Researcher: The target is a PqqD family protein from Candidatus Methanodesulfokores washburnensis, and the binder is a nanobody, numbered sequentially along its chain.

Target sequence: MMRVKPKLREDHMQDALYIFDEETGYIFELNSTAALIWDMIKEGLSEEEIFKKLREIFGEDDSKIMSDLDNFIRKLLEYHLITKE

Starting nanobody: QVQLVESGGGLVQAGDSLRVSCAGSGFTGRVLRMGWFRQAPGKEREFVASILITGIIIYADSVRGRFTISRDNAESMMYLQMNSLKPEDTAVYYCAAQVSTGGRDLLGGGEIYWGQGTQVTVSS

This is the structural model for those sequences.
């Protein structure tokens, strides 16, 4: 179960989502695909459910979608923007 | 090459005001935020204030209401006006910029650049 860190500020500008961590003072830029994944995490979707949604939307190779999703989730964990059970 | 140069630090009395400045140059991409951090002796560097690419300004709780961050884009300058200074504000103050790397990654914090710091000392 993935959960977003509390006290994050979200702002949209142009085609990007900006997440500012009020605790650390750091900002992160998410492109439109990343913002979509972020919203699904906030809605409580599992990684498997997110993968299925991305496959429906993009229709790309399963291994590529899985790799990109895994890498993104790993970076979110590394930056402490989410937690995972 | 990105360069950040702080100035304006000094020794002041508790209750005094002081303004520190940061001159920035050589930015190679979009500046996601510029801001101030500080580090007291024996402590970890801590966030003080930032101006985000969206124009939003954020302060740490410990300085809100006393410090004001601003910028002058025409002169590539950022300022931190520090009022009602306390001995606890004694620290080296660092200017910091997060600059976009032209994001191939889904998540980008960019590269973080730091100035050399300017000492602010507040005596009781």
């Amino acid at each position: 179960m993935m959960r977003v860190k509390p006290k994050l500020r979200e702002d949209h500008m142009q085609d990007a989502l900006y997440i500012f961590d009020e605790e650390t003072g750091y900002i992160f830029e998410l492109n439109s695909t990343a913002a979509l994944i972020w919203d699904m995490i906030k809605e409580g979707l599992s990684e498997e459910e997110i993968f299925k949604k991305l496959r429906e939307i993009f229709g790309e190779d399963d291994s590529k979608i899985m790799s990109d999703l895994d890498n993104f989730i790993r970076k979110l964990l590394e930056y402490h923007l989410i937690t995972k059970e | 090459q990105v360069q950040l140069v702080e100035s304006g630090g000094g020794l002041v009395q508790a209750g005094d005001s002081l303004r520190v400045s940061c001159a920035g140059s050589g930015f190679t991409g979009r500046v996601l935020r510029m801001g101030w951090f500080r580090q007291a002796p024996g402590k970890e560097r801590e966030f003080v204030a930032s101006i985000l690419i969206t124009g939003i300004i954020i302060y740490a709780d410990s300085v809100r209401g006393r410090f004001t961050i601003s910028r002058d884009n025409a002169e590539s300058m950022m300022y931190l006006q520090m009022n009602s200074l306390k001995p606890e504000d004694t620290a080296v103050y660092y200017c910091a910029a997060q600059v976009s790397t032209g994001g191939r990654d889904l998540l980008g914090g960019g590269e973080i650049y730091w100035g050399q710091g300017t000492q602010v000392t507040v005596s009781s």

What is the site like?

Modeller: The target offers a strand edge around Ile27 and Glu29, beside a hydrophobic pocket lined by Phe28, Leu30, Phe72 and Tyr79. The binder's CDR3 loop occupies both, while CDR2 covers a sheet face bearing target Asp11, Met13, Tyr18 and Phe20. All structures and binding effects here are computed, not measured.

Researcher: The first trial makes two binder swaps, p.Gln98Glu and p.Leu107Phe. In CDR3, Gln98 touches target Tyr26 and hydrogen-bonds to the Ile27 backbone, while Leu107 fills the pocket. Does the binder attach better?

Modeller: No, it is predicted to attach far less well, with no reliable pose. The ring may crowd the pocket, or the new charge may suit the strand edge poorly.

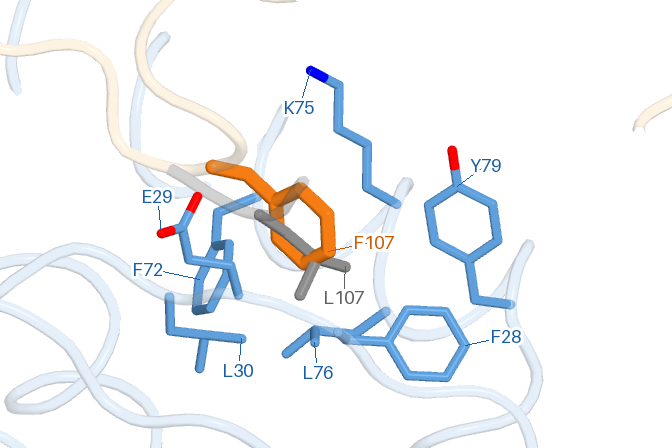
The p.Leu107Phe swap, old side chain gray and new orange, with target residues including Phe28, Leu30 and Phe72 in blue. Throughout, dashed lines are the polar contacts of just the one model drawn; only those that persist from model to model count as bonds in the text.

Researcher: Binder Arg30 in CDR1 forms a salt bridge with target Glu29, and Ile53 in CDR2 rests on target Met13 and Tyr18. What do p.Arg30Ile and p.Ile53Val do to affinity?

Modeller: They lower predicted affinity sharply, leaving the binder's placement uncertain. Losing the charge pair or shortening the hydrophobic side chain could each be responsible.

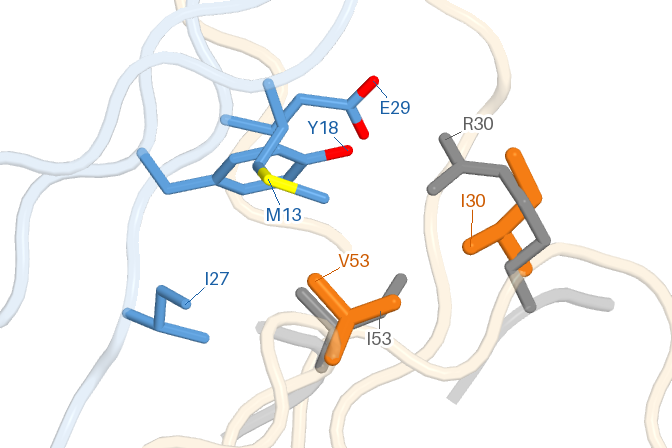
The p.Ile53Val and p.Arg30Ile swaps with target Met13, Tyr18, Ile27 and Glu29.

Researcher: Binder Leu32 and Ser50 only graze the sheet, Ile58 meets target Phe20, and Leu107 sits in the pocket. What is your verdict on p.Leu32Val, p.Ser50Ala, p.Ile58Leu and p.Leu107Pro?

Modeller: Very unfavourable; modelled binding drops, and no convincing complex emerges. Proline might distort CDR3 where it pairs with the target strand, though any of the swaps could contribute.

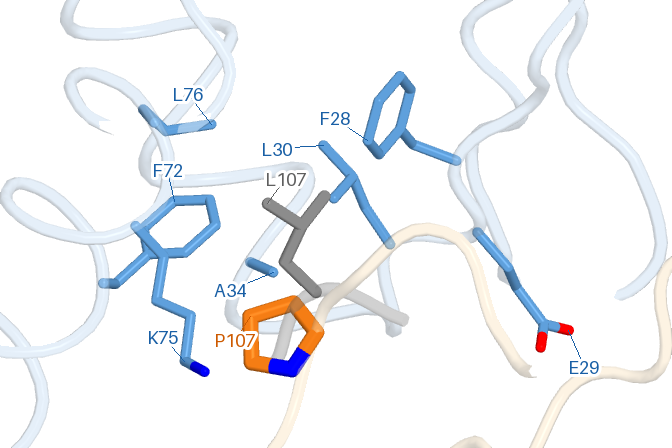
The p.Leu107Pro swap with target Phe28, Leu30 and Phe72.

Researcher: Binder Leu107 touches the pocket lining plus target Lys75, Leu76 and Leu81. Is attachment better after p.Leu107Ile alone?

Modeller: Yes, it is predicted to be better, making this the best design so far. Ile107 keeps the pocket contacts except target Leu76 and Leu81, and binder Ile58 gains target Arg9. The contacts do not clearly explain the gain; perhaps branching near the backbone favours an extended loop.

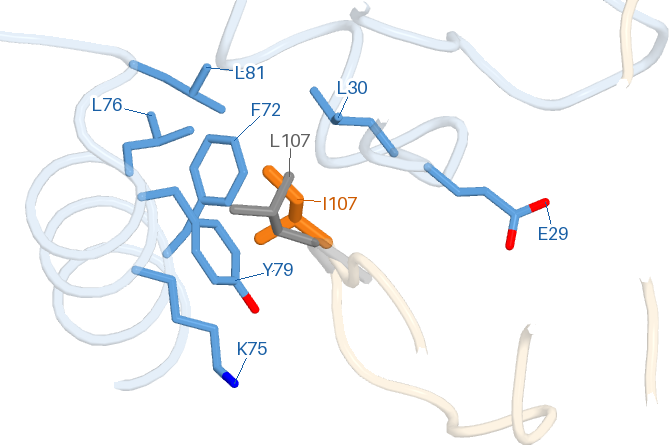
The p.Leu107Ile swap with target Leu30, Phe72, Lys75 and Tyr79.

Researcher: On that design, Leu106 touches target Thr33, Ala34, Asp68 and Phe72 and bonds to the Asn31 backbone, while Gly109 skims target Ile27, Phe28 and Tyr79. What do p.Leu106Phe and p.Gly109Val do to affinity?

Modeller: They raise computed affinity greatly, and both are kept. Phe106 retains those contacts and reaches target Ile37, while Val109 settles against target Phe28 and Tyr79. Covering more hydrophobic surface probably outweighs a lost salt bridge between binder Asp105 and target Lys75, but neither swap can take sole credit.

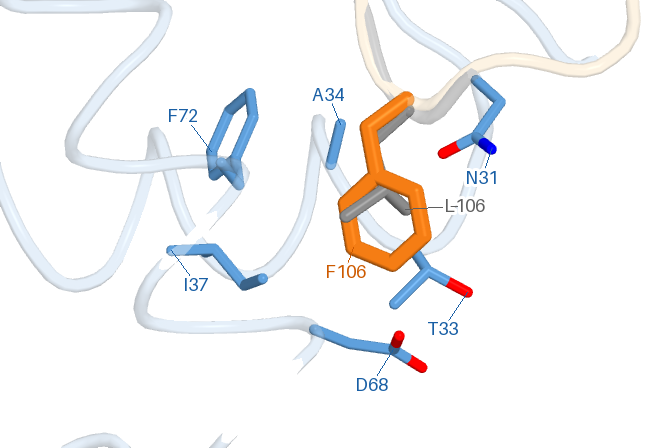
The p.Leu106Phe swap with target Thr33, Ala34, Ile37 and Phe72.

Researcher: In CDR2, Ile56 lies against target Arg9 and Asp11. How do you judge p.Ile56Leu?

Modeller: Neutral; predicted binding is about flat, so the swap is not adopted. Leu56 hardly reaches either residue, while binder Thr54 gains a hydrogen bond to target Asp11. These changes may offset each other.

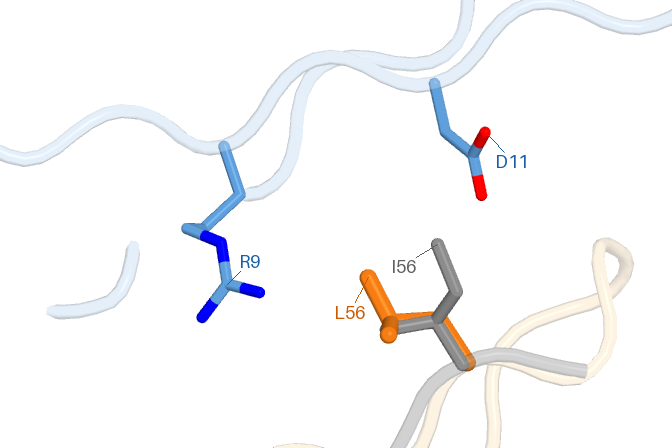
The p.Ile56Leu swap with target Arg9 and Asp11.

Researcher: Next come p.Leu32Tyr, p.Arg33Tyr, p.Ile58Asp and p.Asp105Asn. Binder Leu32 brushes the sheet, and Arg33 bonds to the target's Gly25 backbone and touches Ile27. Binder Ile58 meets target Arg9, Phe20 and Glu22, and Asp105 has a backbone hydrogen bond with target Asn31. Does it attach better?

Modeller: No, far weaker attachment is expected, and no pose is dependable. One possible cause is aspartate putting negative charge beside target Phe20 and Glu22.

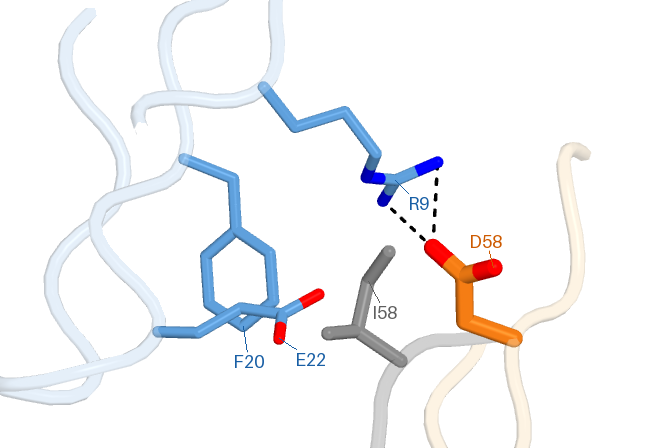
The p.Ile58Asp swap with target Arg9, Phe20 and Glu22.

Researcher: Another trial combines p.Arg33Ser, p.Ile56Leu, p.Arg104Tyr and p.Ile112Gln. Binder Arg33 and Ile56 sit as described, Arg104 has a backbone hydrogen bond with target Asn31, and Ile112 touches target Tyr26. What happens to affinity?

Modeller: Predicted affinity rises, and all four enter the best design so far. Tyr104 lies along target Glu29, Leu30 and Asn31. Gln112 keeps target Tyr26 and hydrogen-bonds to the Thr24 backbone. Ser33 retains only target Ile27, and Leu56 touches target Asp11. The added aromatic packing and polar bond plausibly help, though neither is isolated.

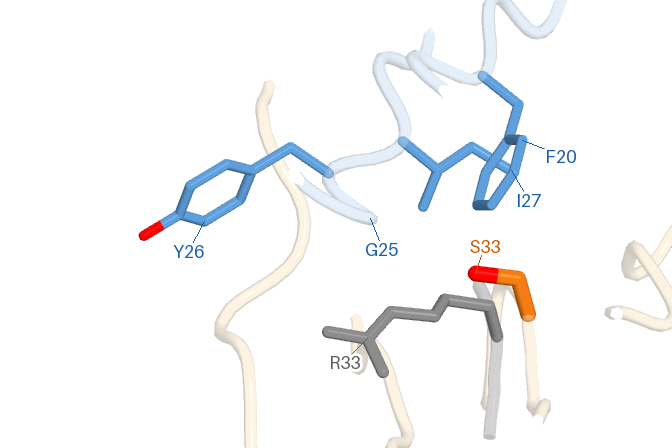
The p.Arg33Ser swap with target Phe20, Gly25, Tyr26 and Ile27.

Researcher: Binder Thr54 now hydrogen-bonds to target Asp11 and nestles against Met13 and Tyr18. What verdict would you give p.Thr54Ile?

Modeller: Strongly unfavourable; computed binding falls. Ile54 touches the same residues but has no hydroxyl for target Asp11, which suggests that packing alone is insufficient here.

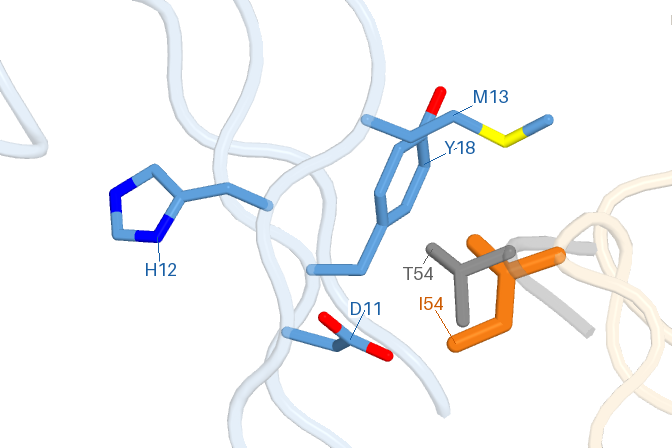
The p.Thr54Ile swap with target Asp11, Met13 and Tyr18.

Researcher: Binder Ser50 touches target Phe20, Leu56 meets target Asp11, Ile107 fills the pocket, and Gly110 pairs with the target's Ile27 backbone. Do p.Ser50Trp, p.Leu56Ile, p.Ile107Val and p.Gly110Ala improve attachment?

Modeller: No, predicted attachment is much poorer, without a trustworthy pose. Tryptophan or alanine may crowd close contacts, and valine may underfill the pocket.

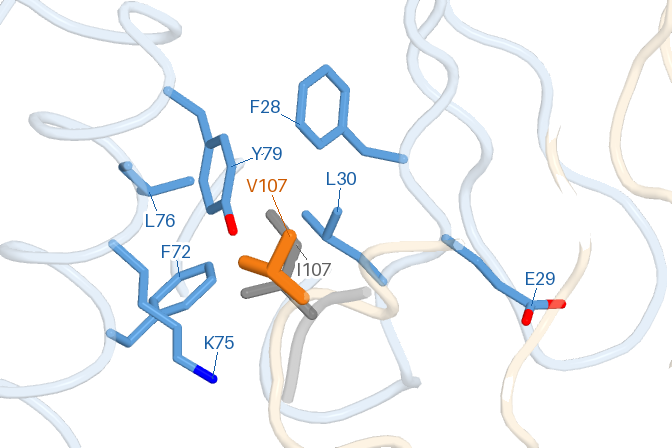
The p.Ile107Val swap with target Phe28, Leu30, Phe72 and Tyr79.

Researcher: Back at binder Thr54, with its bond to target Asp11, what does p.Thr54Leu do to affinity?

Modeller: It lowers modelled affinity steeply. Leu54 still touches target Asp11, Met13 and Tyr18, but the hydrogen bond disappears and binder Ile53 loses target Met13. As with isoleucine, a larger nonpolar group probably makes a poor neighbour for the carboxylate.

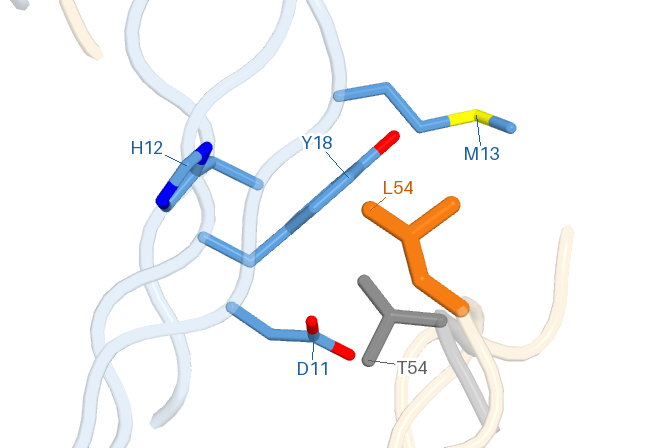
The p.Thr54Leu swap with target Asp11, Met13 and Tyr18.

Researcher: Binder Tyr104 covers target Glu29 through Asn31, and Gly108 pairs with the target's Glu29 backbone. What is the verdict on p.Tyr104His and p.Gly108Asn?

Modeller: Unfavourable; predicted binding goes down. Asn108 preserves the backbone bond, but His104 makes no lasting contact. Losing the tyrosine's packing is a likely cause, although asparagine may also carry a cost.

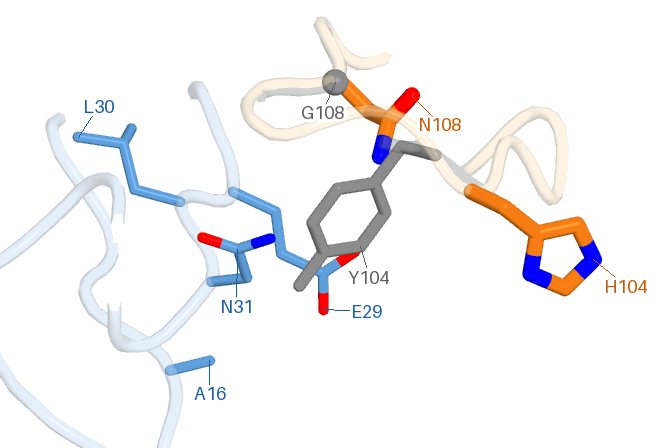
The p.Gly108Asn and p.Tyr104His swaps with target Ala16, Glu29, Leu30 and Asn31.

Researcher: Consider p.Ile58Val, p.Phe106Gly, p.Ile107Leu and p.Val109Pro. Binder Ile58 spans target Arg9, Phe20 and Glu22, Phe106 leans on the helices, Ile107 occupies the pocket, and Val109 meets target Tyr26, Phe28 and Tyr79. Is attachment better?

Modeller: No, it is computed to be far worse. Gly106 keeps only its backbone bond to target Asn31, Val58 loses target Arg9, and Pro109 loses target Tyr26. Leu107 still fills the pocket, so the missing ring is a reasonable suspect.

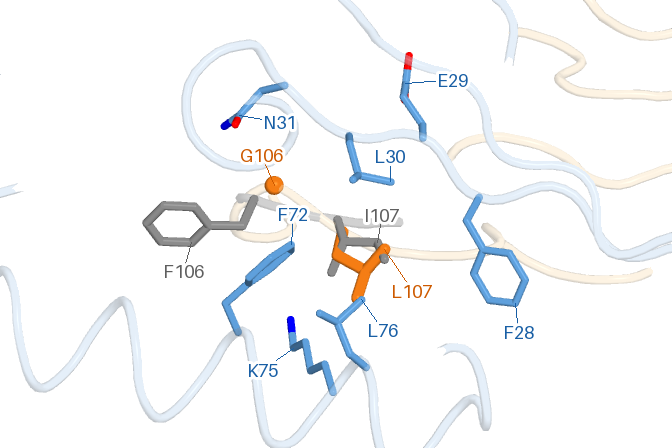
The p.Ile107Leu and p.Phe106Gly swaps with target Phe28, Leu30, Asn31 and Phe72.

Researcher: Binder Thr54 and Leu56 both contact target Asp11, with the threonine also on Met13 and Tyr18. How do p.Thr54Asn and p.Leu56Phe affect affinity?

Modeller: They lower predicted affinity. Asn54 keeps the hydrogen bond and target Met13 but loses Tyr18, while Phe56 still touches target Asp11. Keeping the bond may explain why the loss is milder than with isoleucine or leucine at 54.

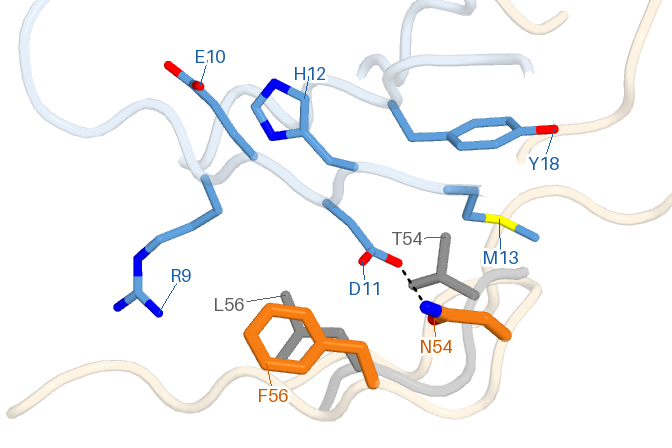
The p.Thr54Asn and p.Leu56Phe swaps with target Arg9, Asp11, Met13 and Tyr18.

Researcher: How do you rate p.Thr54Ile, p.Leu56Ile, p.Val109Ser and p.Gln112Leu? The first two positions meet target Asp11, Val109 touches the target's aromatic rings, and Gln112 bonds to the target's Thr24 backbone.

Modeller: Very unfavourable; expected binding falls a long way. Ile54 and Leu112 lose their predecessors' hydrogen bonds, although Ile56 stays on target Asp11 and Ser109 gains a bond to the target's Ile27 backbone. The swap at 54 is very costly alone, so it could account for this.

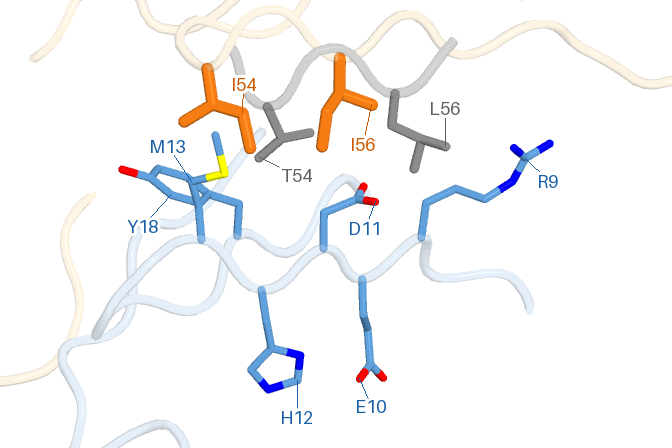
The p.Thr54Ile and p.Leu56Ile swaps with target Arg9, Asp11, Met13 and Tyr18.

Researcher: Binder Gln98 now bonds to the target's Gly25 backbone, with Ile58 on the sheet, Phe106 on the helices and Ile107 in the pocket. Does it attach better after p.Ile58Val, p.Gln98Glu, p.Phe106Gly and p.Ile107Leu?

Modeller: No, it is predicted to attach less well. Glu98 loses that bond and Gly106 the helix packing, while Val58 and Leu107 lose target Phe20 and Tyr79 respectively. Thinner packing probably contributes, and charged glutamate cannot donate a hydrogen bond as glutamine does.

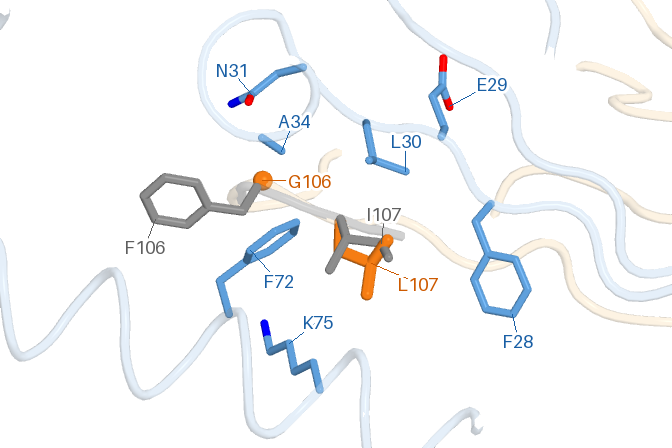
The p.Ile107Leu and p.Phe106Gly swaps with target Leu30, Asn31, Ala34 and Phe72.

Researcher: Binder Thr54 bonds to target Asp11, whereas Asp105 now only brushes target Asn31. What do p.Thr54Asp and p.Asp105Ala do to affinity?

Modeller: They lower computed affinity greatly. Ala105 makes a backbone hydrogen bond with target Asn31, but Asp54 sits close to target Asp11. Repulsion in place of a hydrogen bond is the likely problem.

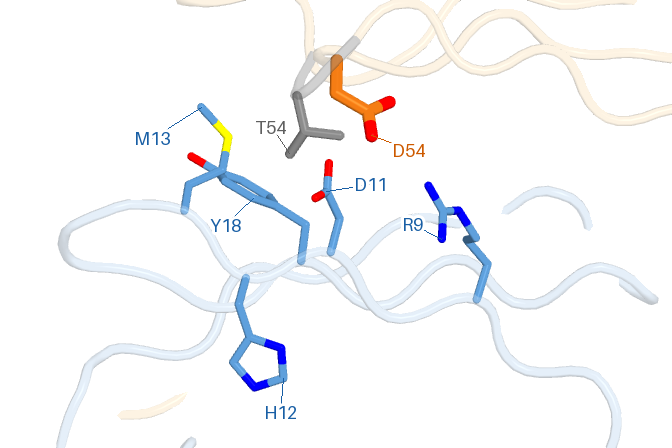
The p.Thr54Asp swap with target Arg9, Asp11, Met13 and Tyr18.

Researcher: Binder Thr101 has no stable target contact, while Ile58, Phe106 and Ile107 hold the sheet, helices and pocket. What verdict goes to p.Ile58Val, p.Thr101Leu, p.Phe106Gly and p.Ile107Leu?

Modeller: Strongly unfavourable; modelled binding drops. Leu101 finds no steady partner, Val58 loses target Arg9, Leu107 stays in the pocket, and Gly106 again loses the helix packing. The ring probably matters, but its removal always comes with the same swaps at 58 and 107.

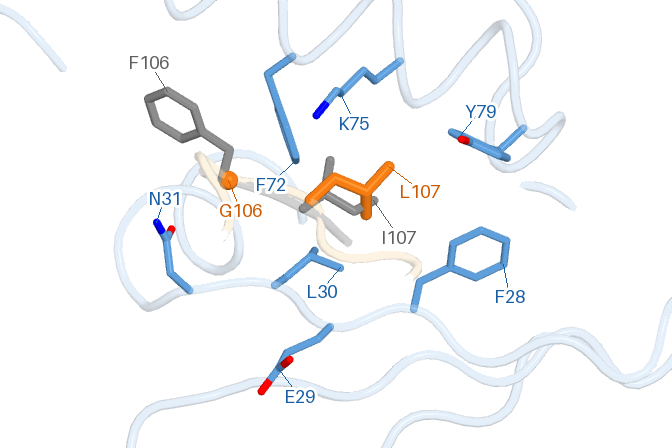
The p.Ile107Leu and p.Phe106Gly swaps with target Phe28, Asn31, Phe72 and Tyr79.

Researcher: Which design is best overall?

Modeller: The one carrying p.Arg33Ser, p.Ile56Leu, p.Arg104Tyr, p.Leu106Phe, p.Leu107Ile, p.Gly109Val and p.Ile112Gln. It has a confidently modelled interface and is predicted to bind far better than the start.

Final sequence: QVQLVESGGGLVQAGDSLRVSCAGSGFTGRVLSMGWFRQAPGKEREFVASILITGLIIYADSVRGRFTISRDNAESMMYLQMNSLKPEDTAVYYCAAQVSTGGYDFIGVGEQYWGQGTQVTVSS

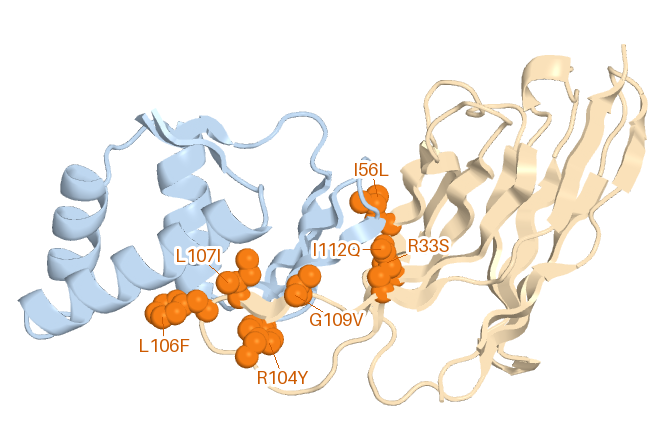
The final complex, target pale blue and binder pale orange, with side chains that differ from the start as orange spheres.

Researcher: What does this target want from a binder?

Modeller: The predictions favour a CDR3 that combines backbone pairing with hydrophobic packing. Binder residues 106, 108 and 110 bond to the backbone of target Asn31, Glu29 and Ile27. Around them, the preferred binder has aromatic rings at 104 and 106, isoleucine in the pocket at 107, valine at 109, and hydrogen-bonding glutamines at 98 and 112. Of these, only Ile107 is supported by a swap made alone.

On the sheet, the predictions favour hydrophobic binder residues at 52, 53 and 58, and Arg30 paired with target Glu29. The clearest preference is for binder Thr54, which both packs and bonds to target Asp11, so avoid larger nonpolar or acidic side chains there. With less certainty, since the swaps come in groups, also avoid glycine at 106, phenylalanine, proline or valine at 107, and negative charge at 58 or 98.